# Designing a minibinder against a Thermofilaceae thioesterase-like protein

This site posed two chemical problems at once: covering a greasy helical face flanked by lysines, and complementing a neighboring patch where arginines lie beside glutamates. The target was a fluoroacetyl-CoA-specific thioesterase-like domain-containing protein from Thermofilaceae, and the binder had 76 residues. All structures and outcomes here were computed, so statements about binding are predictions, not measurements.

Target sequence: MSQGETFSRLYTVSREHIAKHVSLEGTGILSTPSMIAFMEEASRIFLDGKLPESQTTVGVHIDVYHVAPALLGSQVEIRGRVLRDTGKRVVLWLEAWCGETLIGYAVHERAVIDKKEYASRIISMIATKMGG

Starting binder: NNPPLTIDVERIPTKDGKILRFTFTLLGNNDEFTVEMLEILEDELKKKFPDAKSVTVKRTHDKETNLITLVIEVVQ

Structure prediction before any mutation:
């Protein structure tokens, strides 16, 4: 379906994205969790454009390396490539770039889900908890 | 597939009935349970509780722990 395709999405590092424990007043660096959030959102949005409206994807795995800082106010480009697409599972190669500096990379797997079926799983858990 | 770590239920009496509150705690990233997914869940819950006065779903995500909390309230 999407195997071999590439995509990109641009993010601005804002105050909510910085790592508190390594940041100085008036400066800040992109936290690892926020870089992962950029990677996952970019992946979901790209894949949503390839799926019927009844479906989306959820993340099931990410192996991530955060290898350089990106400063508060800088722009981070997420570049993605679909490595494998079985229709039910998609494996992506992801890179985060700040200008010409690679700041992170990952192998990310997402599962294709039916939105209503996913909601029904939550409802089934509710029914079980109420004793059924 | 992200099974919940905990599922709690509270039955809160009100003047005219009760509130059923379900609290789910899950491991998951901020990208999970988008606004659209929450709306679908809310609509399906209304079918399961057709006599409810209201059904609400709220989601929070803690970046540091990677925990999602879903709070579902059914007003009866």
């Amino acid at each position: 379906m999407s195997q071999g395709e590439t995509f990109s999405r641009l993010y601005t590092v804002s105050r909510e994205h910085i790592a508190k424990h390594v940041s100085l007043e008036g400066t800040g660096i992109l936290s690892t969790p926020s870089m992962i959030a950029f990677m996952e959102e970019a992946s979901r949005i790209f894949l949503d454009g390839k799926l019927p409206e009844s479906q989306t994807t959820v993340g099931v795995h990410i192996d991530v390396y955060h290898v350089a800082p990106a400063l508060l106010g800088s722009q981070v480009e997420i570049r993605g490539r679909v490595l494998r697409d079985t229709g039910k599972r998609v494996v992506l190669w992801l890179e985060a770039w700040c200008g010409e500096t690679l700041i992170g990379y990952a192998v990310h797997e997402r599962a294709v889900i039916d939105k209503k079926e996913y909601a029904s799983r939550i409802i089934s858990m509710i029914a079980t908890k109420m004793g059924g | 597939n992200n099974p919940p770590l905990t599922i709690d239920v509270e039955r809160i009496p009100t003047k005219d009935g009760k509130i059923l509150r379900f609290t789910f705690t899950l491991l998951g990233n901020n990208d999970e349970f988008t606004v659209e997914m929450l709306e679908i869940l809310e609509d399906e819950l209304k079918k399961k509780f057709p006599d409810a006065k209201s059904v609400t779903v709220k989601r929070t995500h803690d970046k540091e722990t990677n925990l999602i909390t879903l709070v579902i309230e059914v007003v009866q």

The starting design covered the target's K115–M130 stretch with side chains from its helix and strands, while its loops reached the charged patch. It was the first baseline, the best design so far, against which a mutant was compared.

## D31E/L41A

D31E/L41A ranked far worse, with no reliable pose. The binder's loop residue D31 had formed salt bridges with target R44 and R110, and its helix residue L41 had covered target A119, I122 and I123. Lengthening the acid or removing nonpolar bulk could each have been responsible.

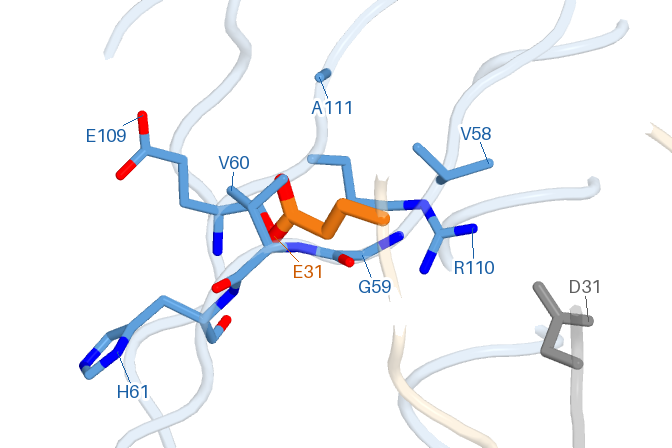
D31E overlaid on the earlier pose near target V58, E109 and R110, with the old side chain gray, the new one orange and target residues blue. Here and below, any dashes link polar atoms that lie close in one sampled model; the description keeps to bonds found in a majority of the models.

## D31P/E44W/K58V

This mutant ranked worse, and its placement was uncertain. Proline removed the charge that binder D31 offered the target's arginines, while tryptophan added bulk where binder E44 had met target I123. The binder's strand residue K58 had made no lasting contact.

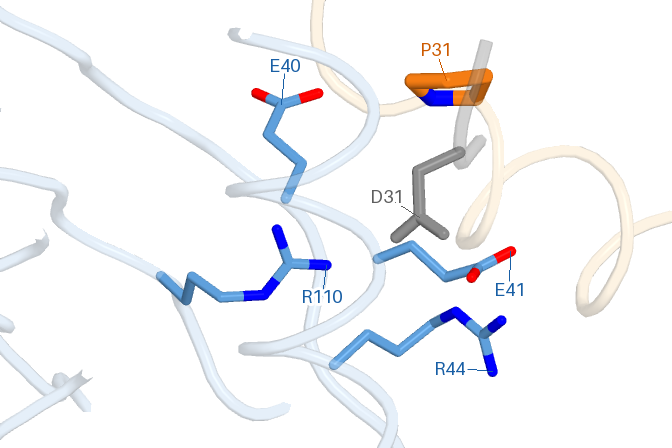
D31P overlaid on the earlier pose, with target E40, E41, R44 and R110.

## K18E/F33W

K18E/F33W ranked better and became the baseline. In the binder's loop, W33 retained phenylalanine's contacts with target Y118 and I122, and neighboring E32 gained contact with target V58 and a hydrogen bond to Y118. The larger ring may have settled the loop, although K18E, on a strand away from the interface, could also have contributed.

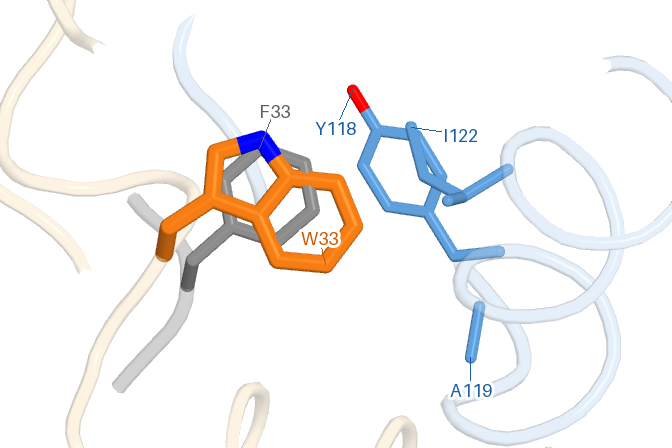
F33W beside target Y118, A119 and I122.

## R11Y/L41Y/E44P

The ranking was far worse for R11Y/L41Y/E44P, which found no dependable pose. Binder R11 had only grazed target M130, whereas L41 and E44 had both rested against target I123. Tyrosine may have crowded that surface, and proline may have distorted the binder's helix.

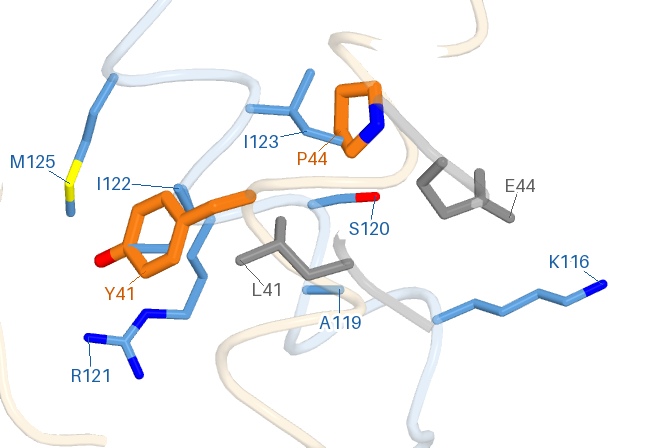
L41Y and E44P overlaid on the earlier pose near target A119, I122 and I123.

## D31K/E64W

D31K/E64W ranked far worse and could not be placed reliably. Both mutations removed loop acids from salt bridges: binder D31 had paired with target R44 and R110, and binder E64 with target K20. Lysine facing arginines would also be expected to repel them.

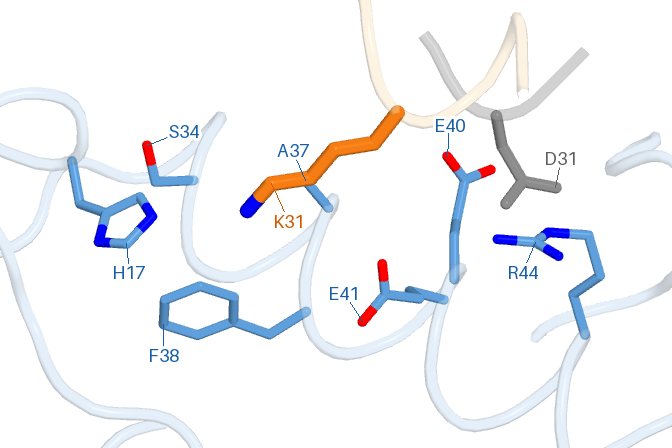
D31K overlaid on the earlier pose near target E40, E41 and R44.

## M37D/L41A

With M37D/L41A, the design ranked far worse and its pose was unresolved. Binder M37 had lain against target K115 and Y118, one helical turn from L41. Together the mutations stripped nonpolar surface from the helix, which probably outweighed any attraction between aspartate and the target's lysine.

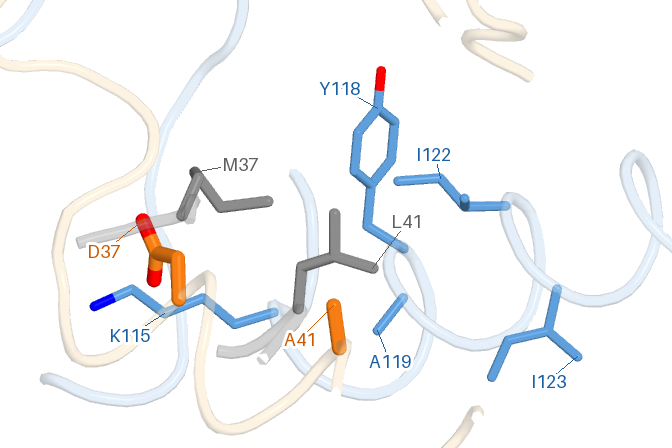
M37D and L41A facing target K115, Y118, A119, I122 and I123.

## L20E/F22H/I72L

This combination ranked far worse, leaving no trustworthy pose. On the binder's strands, F22 had covered target I126 and M130, L20 had brushed M130, and I72 had lightly touched I122 and I126. Glutamate and histidine plausibly made the sheet too polar for this patch.

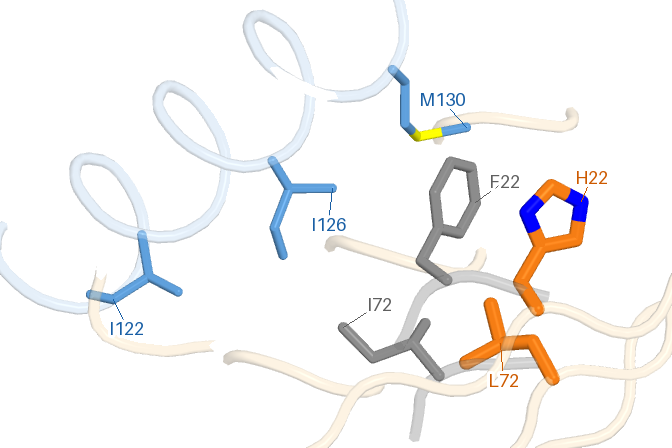
F22H and I72L near target I122, I126 and M130.

## F24I

F24I ranked better and was carried forward. The smaller strand residue kept target I122 and I126 but gave up M125. Binder I7 gained target I126 and binder N29 hydrogen-bonded to target E40, while binder E32 lost its nonpolar contact with Y118. Isoleucine favors strands and may have let the surfaces fit more closely.

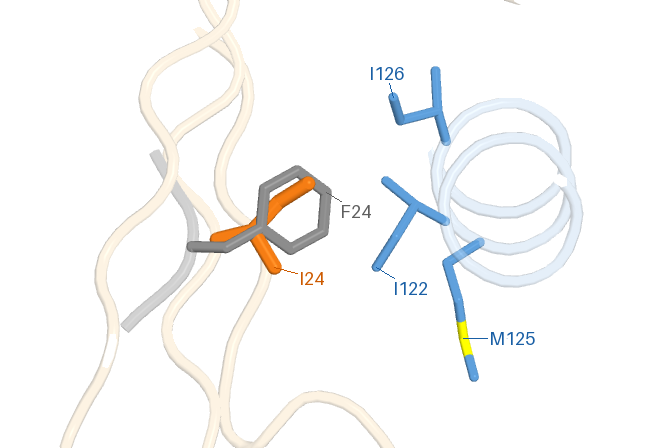
F24I beside target I122, M125 and I126.

## L45F/K48R/K63L

L45F/K48R/K63L ranked far worse. On the binder's helix, F45 added target I126 to leucine's I123 contact, and R48 reached I123. However, L63 lost the loop lysine's hydrogen bonds to target S34 and the E16 backbone, and binder V9 and W33 lost target K129 and A119, respectively. The added contacts apparently did not compensate.

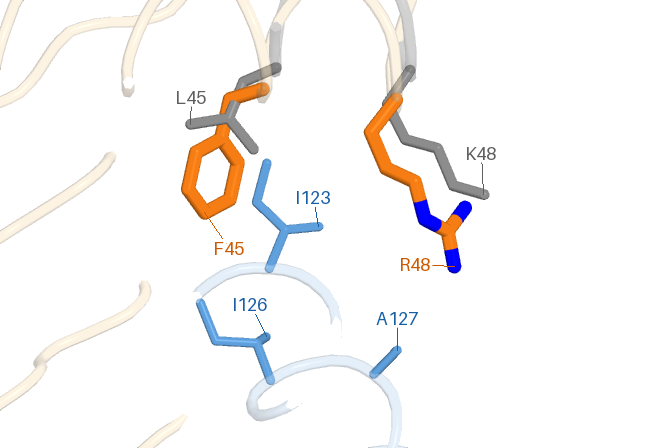
L45F and K48R near target I123, I126 and A127.

## L26M/I40N/K63R

This mutant also ranked far worse, without a settled pose. The binder's strand residue L26 had touched target I122, and its helix residue I40 had lain along target K115 and K116. Asparagine probably suited those lysines' hydrocarbon stems poorly, and arginine may not have reproduced binder K63's hydrogen bonds.

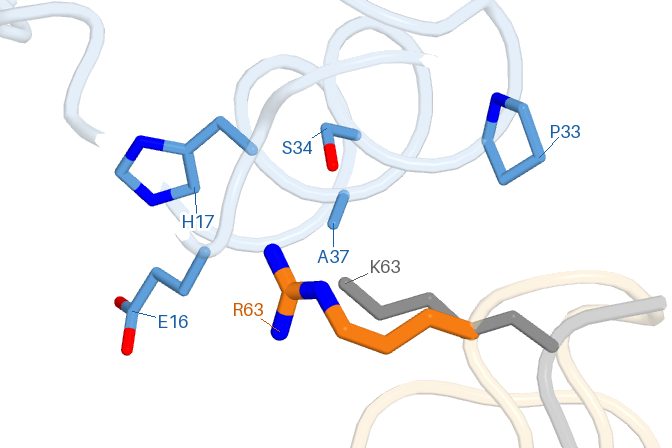
K63R near target E16, P33 and S34.

## R11K/M37Y

R11K/M37Y ranked far worse and yielded no credible pose. R11K conserved charge at the interface's edge, making M37Y the likelier cause: a rigid ring replaced the flexible chain that had fitted against target K115 and Y118.

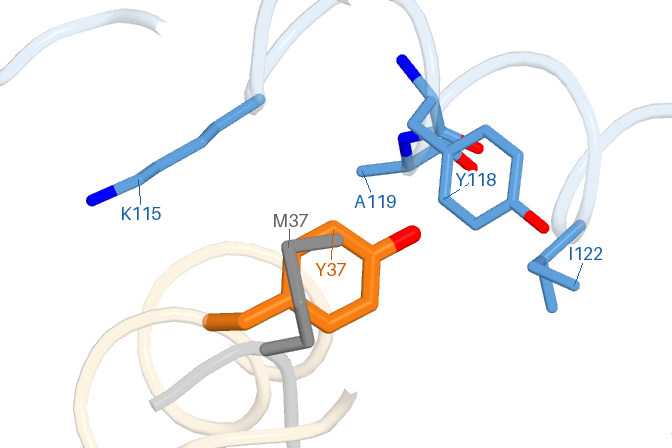
M37Y near target K115, Y118 and A119.

## I24V/E44V

The pair I24V/E44V ranked far worse. Binder V24 kept target I126 but lost I122, while V44 still touched target I123. As with L45F/K48R/K63L, the binder's V9 and W33 lost target K129 and A119. Shorter reach in the strand or valine's weak helix preference could have loosened the fit.

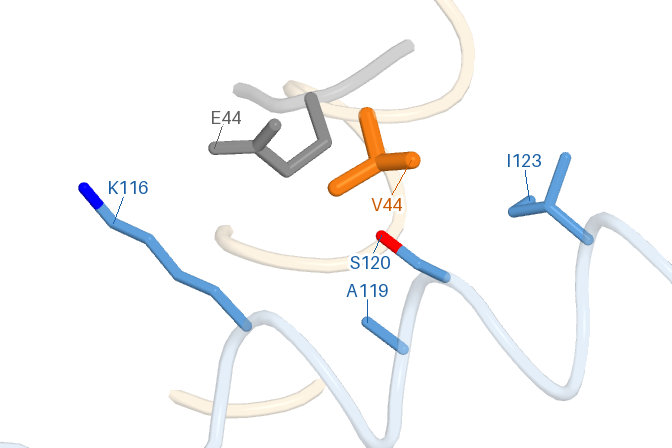
E44V near target A119, S120 and I123.

## D31E/M37L

Though chemically conservative, D31E/M37L ranked far worse, with no reliable placement. Glutamate kept the charge but may have misaligned the salt bridges to target R44 and R110. Branched leucine may equally have fitted target K115 and Y118 less well than methionine.

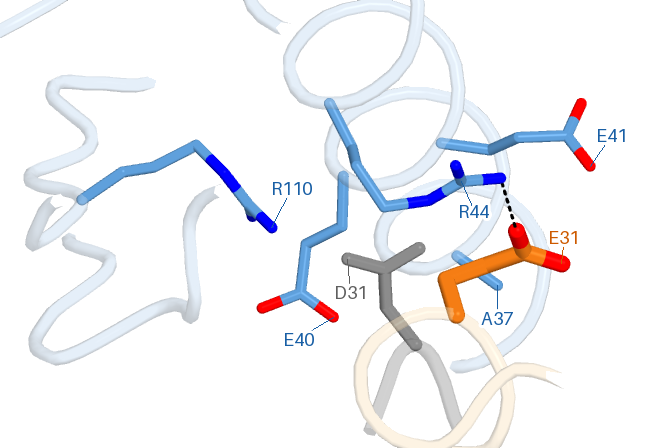
D31E among target E40, E41, R44 and R110.

## F22L

F22L alone ranked far worse. The leucine held target I126 but lost M130, which binder V9 picked up. Binder I7 also lost target M125, and binder W33 and L41 both lost target A119, suggesting that the interface shifted in this background.

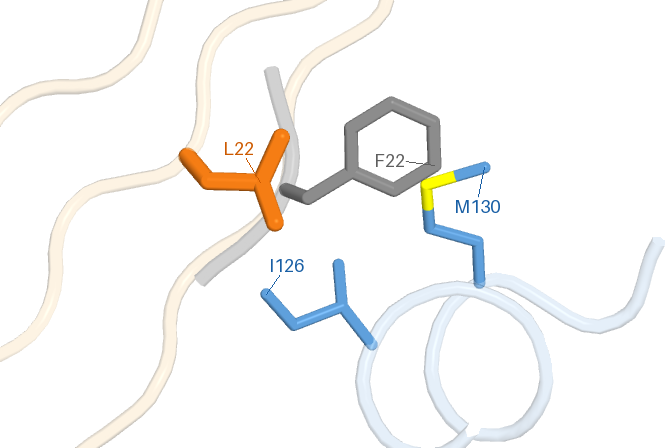
F22L beside target I126 and M130.

## R11A/F22L/L41Y

R11A/F22L/L41Y ranked far worse, and no clear pose emerged. Besides shrinking binder side chains near target M130, it again put tyrosine where leucine had fitted against the target's helix. F22L had already ranked far worse alone, so the other mutations' effects remained unclear.

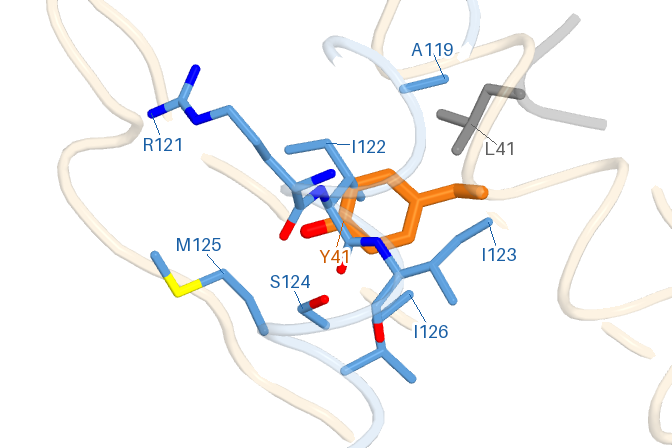
L41Y overlaid on the earlier pose near target A119, I122 and I123.

## F22L/L27K/I68T

F22L/L27K/I68T ranked better and became the baseline. This time binder L22 touched both target I126 and M130. Binder D31 gained a backbone hydrogen bond to target R44, though it approached the like-charged E40, and binder E32 again lay against target Y118. Binder I7 and V9 lost target I126 and K129, respectively.

Neither K27 nor T68, both on the binder's strands, made steady target contact. Together they reversed the outcome of F22L alone, perhaps by adjusting the sheet, but the contacts did not establish how.

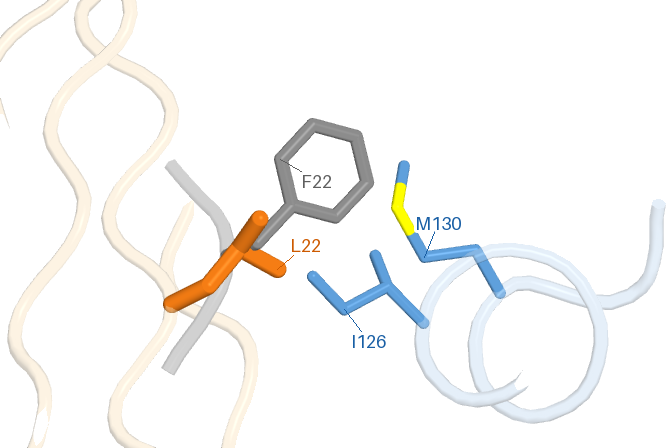
F22L with target I126 and M130.

## I40V/V74I

I40V/V74I ranked better and was kept. The binder's V40 preserved the contacts with target K115 and K116, while its strand residue I74 stayed off the interface. Binder E44 gained target A119, but binder L22 lost M130 and E36 lost its nonpolar contact with K115. These changes did not clearly explain the gain.

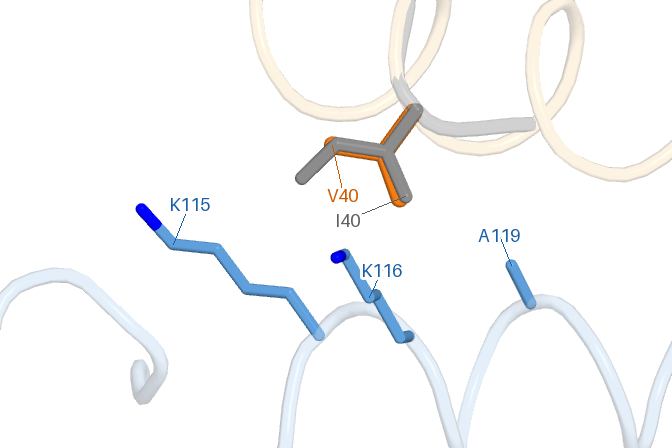
I40V near target K115, K116 and A119.

## What the predictions favored

The best design carried K18E/F22L/F24I/L27K/F33W/I40V/I68T/V74I. It ranked far better than the start, with a confidently predicted interface.

Final binder: NNPPLTIDVERIPTKDGEILRLTITLKGNNDEWTVEMLEVLEDELKKKFPDAKSVTVKRTHDKETNLTTLVIEIVQ

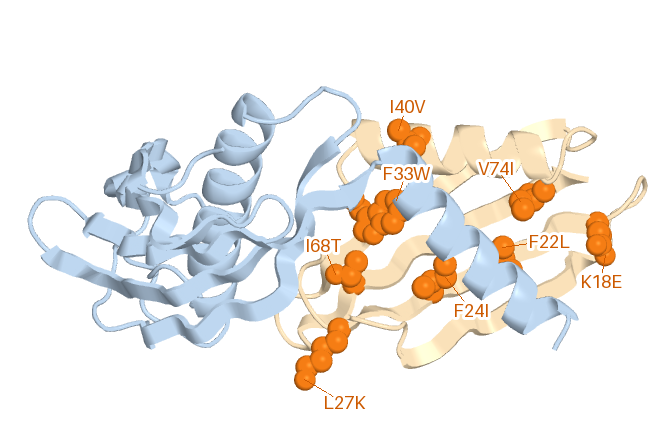
The final complex, with the target pale blue, the binder pale orange and side chains that differ from the start as orange spheres.

The predictions favored broad nonpolar coverage of the target's helix. Binder W33 supplied an aromatic ring against target Y118 and I122, flexible M37 fitted K115 through A119, and V40 met the lysine stems. Binder L41 and L45 covered target I123, while P4, I7, V9, L20, L22 and I24 covered target M125, I126, K129 and M130. Isoleucine was preferred to phenylalanine at binder position 24, whereas leucine at 22 depended on accompanying mutations.

Around that core, the models favored a short acid at binder position 31 for target R44 and R110, binder E32 for Y118, and binder E36 for K115, with K63 retained near target P33 and S34. Every mutant that replaced binder D31, M37, L41, E44 or K63 ranked worse, as did those making the nonpolar face polar. Such changes appeared best avoided, although each was tested only in combination.